# Side-chain changes in an antibody Fv against a BRCT domain-containing protein

The target was a BRCT domain-containing protein, possibly a single domain of it: MIVGVQGTSSFDDYKVFLRAMGVALSGMPENDEYFYIYSAGPAKVNAMVMEFVNVSEKGMKSRGKKIKMYKVAPSWIAENFSEINYFAFLSKPSESNSKLVSEAQLNNVEVGIFKY

The starting Fv, with VH and VL each numbered sequentially, was: VH: QVQLVQSGAEVKKPGASVKVSCKASGYTFTDYSIHWVRQAPGQGLEWMGYIRPSRGITKYNEKFKGKATMTSDTSASTAYMELSSLRSDDTAVYYCARLARHPEQKESYWGQGTTVTVSS VL: DIVMTQSPSTLSASVGDRVTITCKASQSVDYWLAWYQQKPGKAPKLLISDATSLQSGVPSRFSGSGSGTEFTLTISSLQPDDFATYFCQQSWSYPYTFGQGTKLEIK

Modelled complex:
Amino acid sequence: MIVGVQGTSSFDDYKVFLRAMGVALSGMPENDEYFYIYSAGPAKVNAMVMEFVNVSEKGMKSRGKKIKMYKVAPSWIAENFSEINYFAFLSKPSESNSKLVSEAQLNNVEVGIFKY
Amino acid sequence: QVQLVQSGAEVKKPGASVKVSCKASGYTFTDYSIHWVRQAPGQGLEWMGYIRPSRGITKYNEKFKGKATMTSDTSASTAYMELSSLRSDDTAVYYCARLARHPEQKESYWGQGTTVTVSS
Amino acid sequence: DIVMTQSPSTLSASVGDRVTITCKASQSVDYWLAWYQQKPGKAPKLLISDATSLQSGVPSRFSGSGSGTEFTLTISSLQPDDFATYFCQQSWSYPYTFGQGTKLEIK
């Protein structure tokens, strides 16, 4: 399963981030052996993804599954929507959605918008 | 060894079109995008767009929409760029490139360039 | 579009000099910045990816630094083969954009 993640520079709520990851995991096919997260930042969101991968790796491995993070530019997300199963966007309530949200929807990628 | 070999120089009149080829070897052609970059005489580099051969997905710099058309032939491992309605300011060297993109690769590979000259 | 501005536009230096070229982005590109070398009549050659990652076969006298909006390319001891034009390029967002170039000339 391939998950794309992007947040805003003001997003800093790890509990909301974990909700986004929970939604992504609920969509993971049982026979899928990989859960890969391509994070377009910014740095706080990349740090949240890294923490999640670190704490989840042992549990995933015990189930015969691999979890991994890749840091990418937003241009990678834009080019690779055909490979992405789920895209999570994380922001404060007052912030506009990124262009990647509408692009994901146009490419029939399942989108989660998490505003806190 | 990855190699991109482009078609030869072209001299065209205004209003004509030209199709530049970029033949790839030494890697799986469908795994990577081919980017097109132009360099006008004595000037810098300008990104024109890319094609992703696996599904023929293209993205154009807005400046070149309607001017450039990017295609590929996966059976020939060849990318193409067609320039239409040529004007004298389309005179440039046109490069194809497989640009470095994290996390897949850290290297870039460039064709030798194709000089297109548009003169009346 | 992200505008990449290089300075200086032309740099005169002698063999053995330490040379620094700067690149400024009109908005943050994080570390998604590359440095290219181009000699007359030749295609650009990638020197550095991801702001700091030296390419295989590139001499260790080349180094890159910076993140966000300001980046530098440094040549610690200039060699005759280093006289060329240098470009930065951001890969943060489409359209990809290049700096206008810095021509490094022999003094």
């Amino acid at each position: 399963m391939i998950v794309g993640v992007q947040g805003t520079s003001s997003f800093d709520d790890y509990k909301v981030f974990l909700r986004a990851m929970g939604v992504a995991l609920s969509g993971m096919p049982e026979n899928d052996e990989y859960f890969y997260i391509y994070s377009a930042g910014p740095a706080k969101v990349n740090a949240m993804v890294m923490e999640f991968v670190n704490v989840s790796e042992k549990g995933m491995k015990s189930r015969g599954k691999k979890i991994k993070m890749y840091k990418v530019a937003p241009s990678w997300i834009a080019e690779n929507f055909s490979e992405i199963n789920y895209f999570a966007f994380l922001s404060k309530p007052s912030e506009s959605n990124s262009k990647l949200v509408s692009e994901a929807q146009l490419n029939n990628v399942e989108v989660g918008i998490f505003k806190y | 060894q990855v190699q991109l070999v482009q078609s030869g120089a072209e001299v065209k009149k205004p209003g004509a079109s030209v199709k530049v080829s970029c033949k790839a070897s030494g890697y799986t052609f469908t795994d990577y995008s081919i980017h097109w970059v132009r360099q006008a005489p004595g000037q810098g580099l300008e990104w024109m767009g890319y094609i992703r051969p696996s599904r023929g997905i293209t993205k154009y710099n807005e400046k070149f929409k309607g001017k450039a058309t990017m295609t590929s032939d996966t059976s020939a491992s060849t990318a193409y760029m067609e320039l239409s309605s040529l004007r004298s300011d389309d005179t440039a060297v046109y490069y194809c490139a497989r640009l470095a993109r994290h996390p897949e690769q850290k290297e870039s590979y460039w064709g030798q360039g194709t000089t297109v000259t548009v003169s009346s | 579009d992200i505008v990449m501005t290089q300075s200086p536009s032309t740099l005169s230096a002698s063999v053995g000099d330490r040379v620094t070229i700067t690149c400024k982005a009109s908005q943050s590109v994080d570390y998604w910045l590359a440095w290219y070398q181009q000699k007359p009549g030749k295609a650009p050659k990638l020197l550095i990816s991801d702001a700091t990652s030296l390419q295989s076969g590139v001499p260790s006298r080349f180094s890159g630094s910076g993140s966000g909006t300001e980046f530098t390319l440094t040549i610690s001891s200039l060699q005759p083969d280093d006289f060329a034009t240098y470009f930065c390029q951001q890969s943060w967002s489409y359209p990809y954009t290049f700096g206008q170039g810095t021509k490094l000339e022999i003094k």

All structures and binding effects described here were computed, not measured.

## The target helix and the strand before it

Once VH R52H/VL Y94R was introduced, the Fv became a far weaker binder in the prediction. In the parent, meaning the best design so far, VH R52 in CDR-H2 hydrogen-bonded to target N80. VL Y94 in CDR-L3 lay against target S75 and hydrogen-bonded to target E79 on the same helix. The mutant could not be placed reliably on the target, so its contacts were unknown. Histidine may have lacked the reach of arginine, or a long, charged chain may have fitted poorly where the tyrosine ring had been. Neither change was kept.

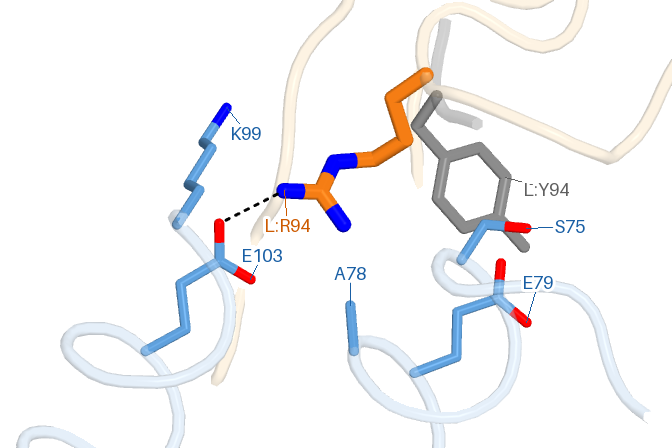
VL Y94R near target S75, E79 and K99, with the old side chain in gray, the new one in orange and target residues in blue. The close-ups each come from a single predicted structure, whose polar contacts are dashed; a bond that most other predictions lack is treated as absent in the text.

If the parent was given VH H102E/VL W92V, it was expected to bind less strongly. VH H102 in CDR-H3 had hydrogen-bonded to the backbone of target K71, whereas glutamate only grazed target K71, V72 and W76. In CDR-L3, valine preserved the packing against target P74 and the main-chain hydrogen bond with target S75, but a further bond from its backbone to S75 disappeared. Either loss could have mattered, and the parent stayed.

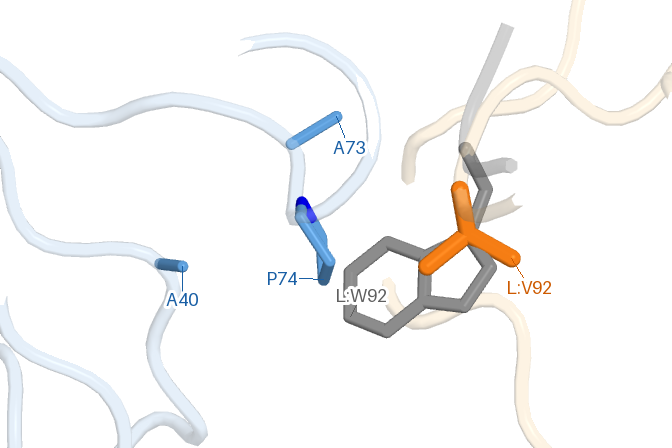
VL W92V beside target A40, A73 and P74.

The VH S33Y/R101Y mutant was predicted to associate with the target far less readily than the parent. Both original residues had engaged target E79: VH S33 in CDR-H1 through a hydrogen bond, and VH R101 in CDR-H3 through a salt bridge. The arginine had also rested against target W76. No dependable model of the mutant complex emerged, but tyrosine could not have supplied the positive charge, and the new rings may have crowded the helix. The pair was dropped.

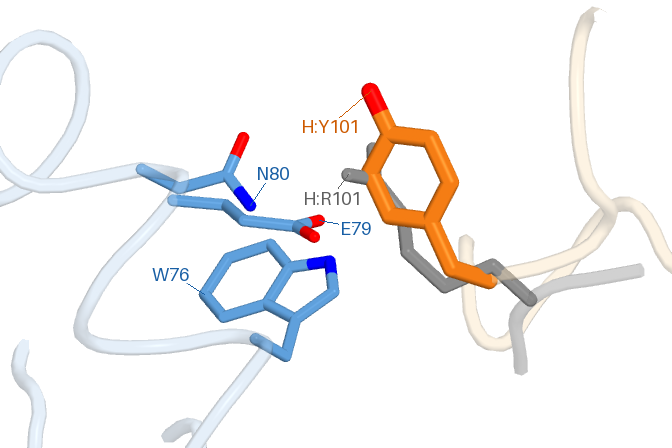
VH R101Y with target W76, E79 and N80.

Relative to the parent, VH R55N/P103L seemed to disfavor complex formation in the calculations. In CDR-H2, asparagine replaced the arginine's packing against target S82 with a hydrogen bond. In CDR-H3, proline had sat against target Y38 and Y70, both on strands, while leucine merely brushed target K71. VH H102 also lost its bond to the K71 backbone.

New packing appeared between VH R52 and target E83, VH H102 and target V72, and VH E104 and target Y70, but apparently did not compensate. Because proline restricts the backbone, it may have held the loop in a shape suited to the target's tyrosines. The parent was retained.

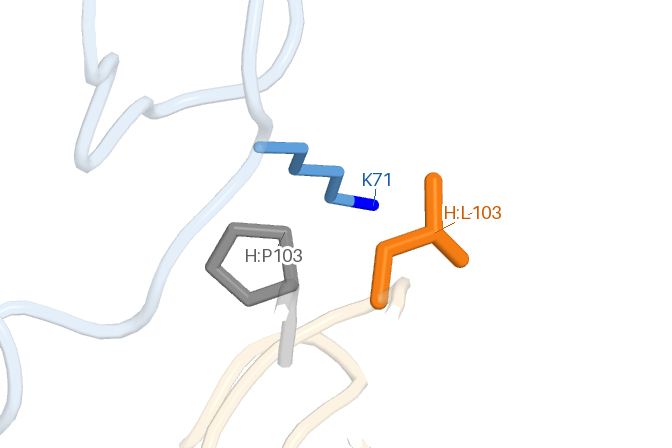
VH P103L near target K71, with the parent superimposed on the mutant's pose.

## Around target E79 and K71

Next came VH Y50T/VL Y31R, which greatly worsened predicted binding. VH Y50 in CDR-H2 had packed against target E79, and VL Y31 in CDR-L1 had made only glancing contact with target K71. The mutant's position on the target was uncertain. Threonine probably covered less of E79 than an aromatic ring did, and arginine may have been repelled by the lysine. Both changes were set aside.

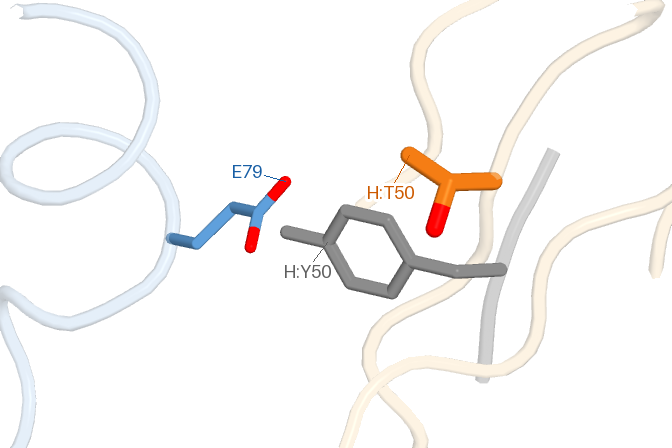
VH Y50T next to target E79.

Against the target, VH S33K/VL S93K made for a far worse binder in the model. The first change removed the hydroxyl that bonded to target E79, and the second replaced a CDR-L3 serine that scarcely reached target S75. Lysine near glutamate might look attractive, but a salt bridge needs space and suitable geometry as well as opposite charges. With no trustworthy structure, the loss could not be assigned to either lysine, and neither was kept.

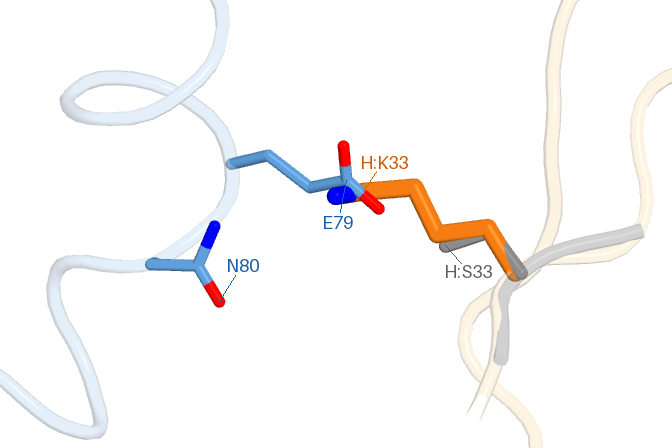
VH S33K near target E79 and N80, with the mutant superimposed on the parent's pose.

Once VH R52N/VL W32E was in place, the Fv was computed to be a much weaker binder. VH R52 had supplied the hydrogen bond to target N80, and VL W32 in CDR-L1 had spread its ring across target K71, V72 and A73. The mutant gave no reliable binding geometry. Plausibly, asparagine was too short to stand in for arginine, and glutamate offered too little surface to replace tryptophan. The parent remained in use.

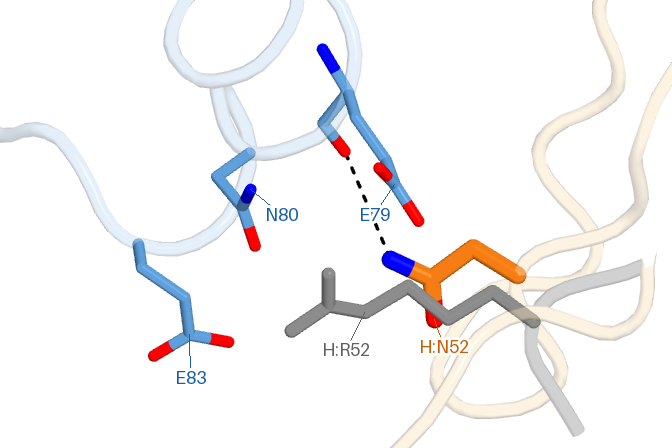
VH R52N with target E79, N80 and E83.

If the Fv carried VH H102L/VL Y94N, it was predicted to bind far less strongly. Leucine had no polar side-chain group to continue the histidine's bond to the target K71 backbone, and asparagine lacked the ring and length with which tyrosine had met target S75 and E79. These were only possible causes, since the complex could not be modelled with confidence. This pair was also discarded.

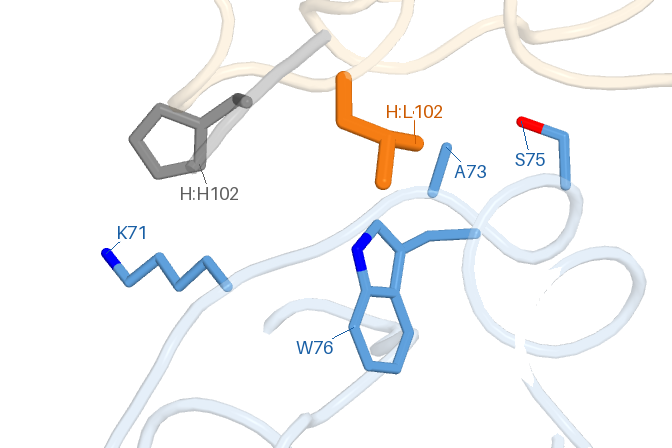
VH H102L near target K71, A73, S75 and W76, with the mutant overlaid on the parent's pose.

## CDR-L3 and the edge of CDR-H2

The VH R55K/VL Y94H mutant was predicted to associate more readily than the parent. Lysine only skimmed target S82, where arginine had packed. Histidine kept a ring against target S75, although in this model it lacked the tyrosine's hydrogen bond to target E79.

The changed residues' own contacts therefore did not explain the gain, which may have come from adjustments around them. VH H35 gained a hydrogen bond to target E79, VH P103 met target V72, and VH E104 formed a salt bridge with target K68, while VH H102 let go of the target K71 backbone. This mutant became the parent.

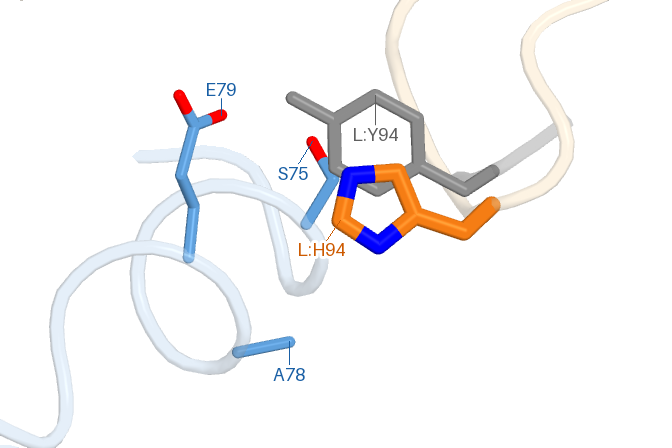
VL Y94H beside target S75, A78 and E79.

Relative to that parent, VL W92Y/S93E appeared to favor complex formation in the prediction. Tyrosine retained the packing against target P74 and the main-chain bond with target S75, but gave up contact with target A73 and a further bond to S75. Next door, a serine that had hardly touched the target became a glutamate in a salt bridge with target K99.

That charge pair was a likely contributor, though it was not tested alone. It also fitted the poor showing of the earlier mutant with lysine at VL 93, which could have put like charges together. Both changes were carried forward.

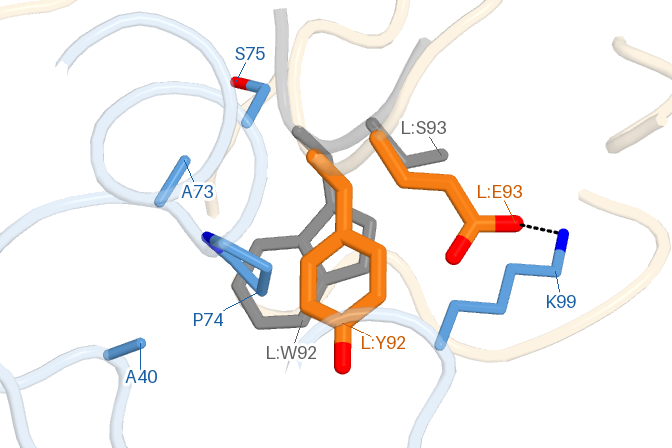
VL W92Y/S93E with target A73, P74, S75 and K99.

## CDR-H3 and its neighboring loops

Next came VH S33L/E104Y, which improved predicted binding. Leucine traded the serine's hydrogen bond to target E79 for packing against the same residue. In CDR-H3, tyrosine gave up the salt bridge with target K68, kept contact with target Y70, and both packed against and hydrogen-bonded to target Y38.

Nearby, VH R101 shifted its packing from target E79 to S75, VH P103 reached target W76, and VL Y92 added a backbone bond to target S75. A salt bridge from VH R52 to target E83 was lost, as was contact between VH H102 and target Y70. The hydroxyl at VH 33 was evidently dispensable here, and leucine may have fitted where the longer tyrosine and lysine did not. This mutant became the parent.

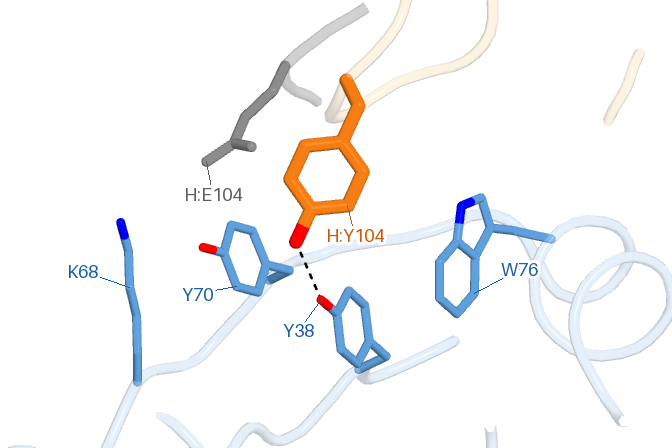
VH E104Y among target Y38, K68, Y70 and W76.

Against the target, VH H102S/VL W32Y made for an essentially unchanged binder in the calculations. VH H102, which in this parent again bonded to the target K71 backbone, became a serine in marginal contact with target W76. Tyrosine at VL 32 still covered target V72 and A73 and added hydrogen bonds to their backbones, while VL Y31 took over the packing against K71. VH R101 no longer packed against target S75, and VL H94 lost a backbone bond to target K99. Gains and losses may have cancelled, and the parent was kept.

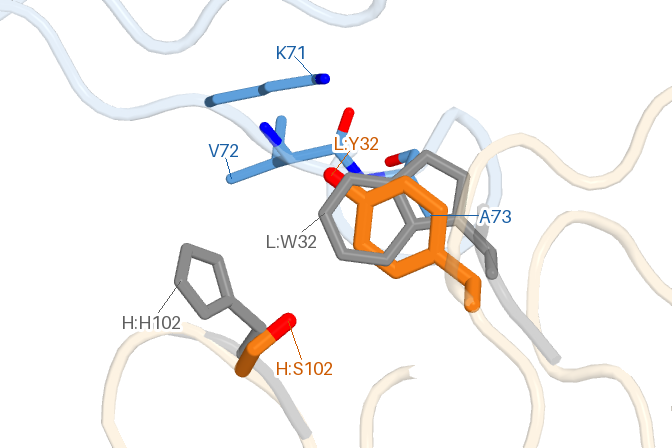
VL W32Y/VH H102S around target K71, V72 and A73.

Once VL Y92W/H94F was introduced, the Fv became a far weaker binder by prediction. Tryptophan kept the tyrosine's contacts and added target A73. In the parent, VL H94 had by now come to pack against target S75 and E79, hydrogen-bond to E79, and bond through its backbone to target K99. Phenylalanine lay against target S75, A78 and E79 but made neither hydrogen bond.

The extra packing, including that of VH R101 against E79, did not rescue the mutant. A plausible reading was that a wholly nonpolar ring beside a carboxylate was costly, although the return to tryptophan may have contributed. Neither change was adopted.

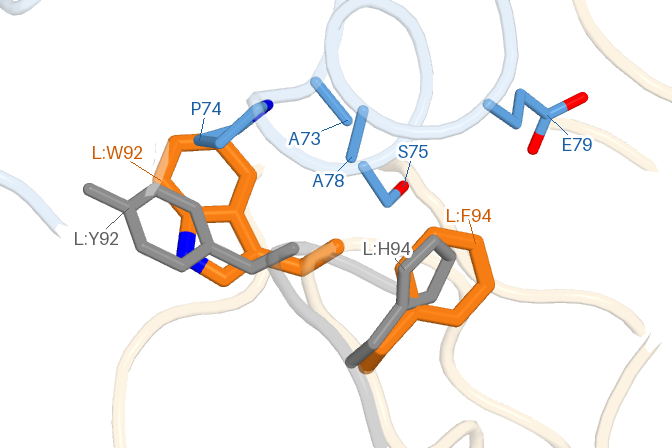
VL Y92W/H94F along target A73, P74, S75, A78 and E79.

If the parent was given VH Y104E/VL Y31D, it was expected to bind about as strongly as before. Glutamate at VH 104 left target Y38 and Y70 and instead packed against and hydrogen-bonded to target W76. Aspartate at VL 31 turned a faint contact with target K71 into a salt bridge. The packing of VH R101 against target S75 and of VH P103 against W76 was lost, along with the VL H94 backbone bond to target K99. The new charge pair may have offset these losses, and the parent stayed.

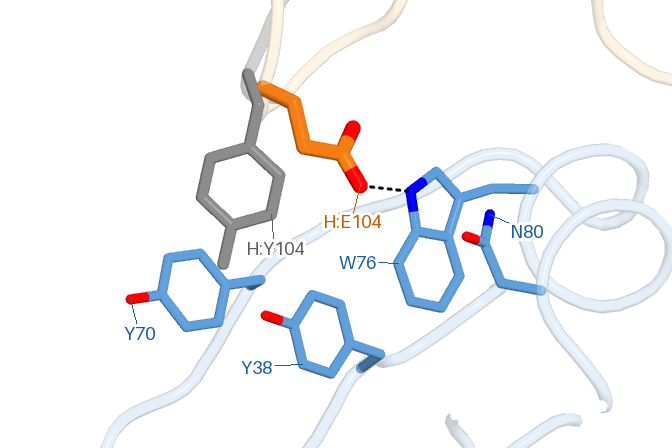
VH Y104E with target Y38, Y70, W76 and N80.

## The interface as a whole

The best design carried VH S33L/R55K/E104Y and VL W92Y/S93E/Y94H. It was predicted to bind far better than the starting Fv, and its interface was modelled with confidence.

Its sequence was: VH: QVQLVQSGAEVKKPGASVKVSCKASGYTFTDYLIHWVRQAPGQGLEWMGYIRPSKGITKYNEKFKGKATMTSDTSASTAYMELSSLRSDDTAVYYCARLARHPYQKESYWGQGTTVTVSS VL: DIVMTQSPSTLSASVGDRVTITCKASQSVDYWLAWYQQKPGKAPKLLISDATSLQSGVPSRFSGSGSGTEFTLTISSLQPDDFATYFCQQSYEHPYTFGQGTKLEIK

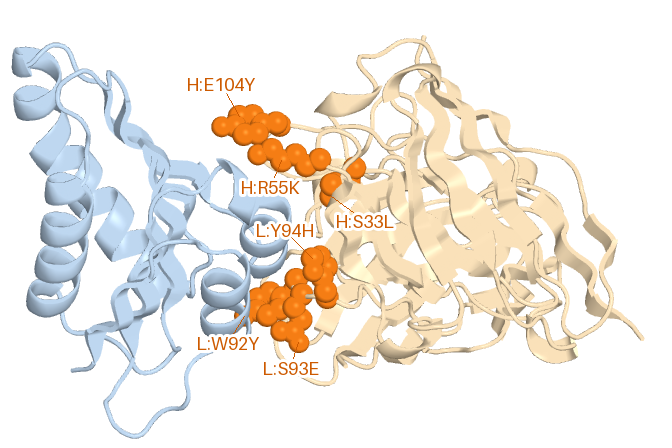
The whole final complex, with the target in pale blue, the Fv in pale orange and the side chains that differ from the start as orange spheres.

The predictions favored a binder that surrounded target E79 with both packing and polar partners. VH L33 and Y50 supplied surface, VH R101 a positive charge, and VL H94 and Y96 hydrogen-bonding rings, while the long VH R52 reached target N80. The backbones of VL S91 and Y92 held target S75. Around this center, the favored features were an aromatic residue at VL 32 over target V72 and A73, another at VL 92 against target P74, and an acidic one at VL 93 facing target K99. VH P103 and Y104 met the target's aromatic patch of Y38, Y70 and W76, and VH K59 paired with target E103.

With suitable partner changes, the predictions tolerated serine at VH 102, glutamate at VH 104 and aspartate at VL 31. They disfavored mutants that shortened VH R52, replaced VH R101 or P103, removed the ring at VH 50, VL 32 or VL 92, or put tyrosine or lysine at VH 33. The same held for glutamate or leucine at VH 102, positive charge at VL 31 or 93, and arginine, asparagine or phenylalanine at VL 94. Because every mutant carried a pair of changes, each single-position preference remained an inference.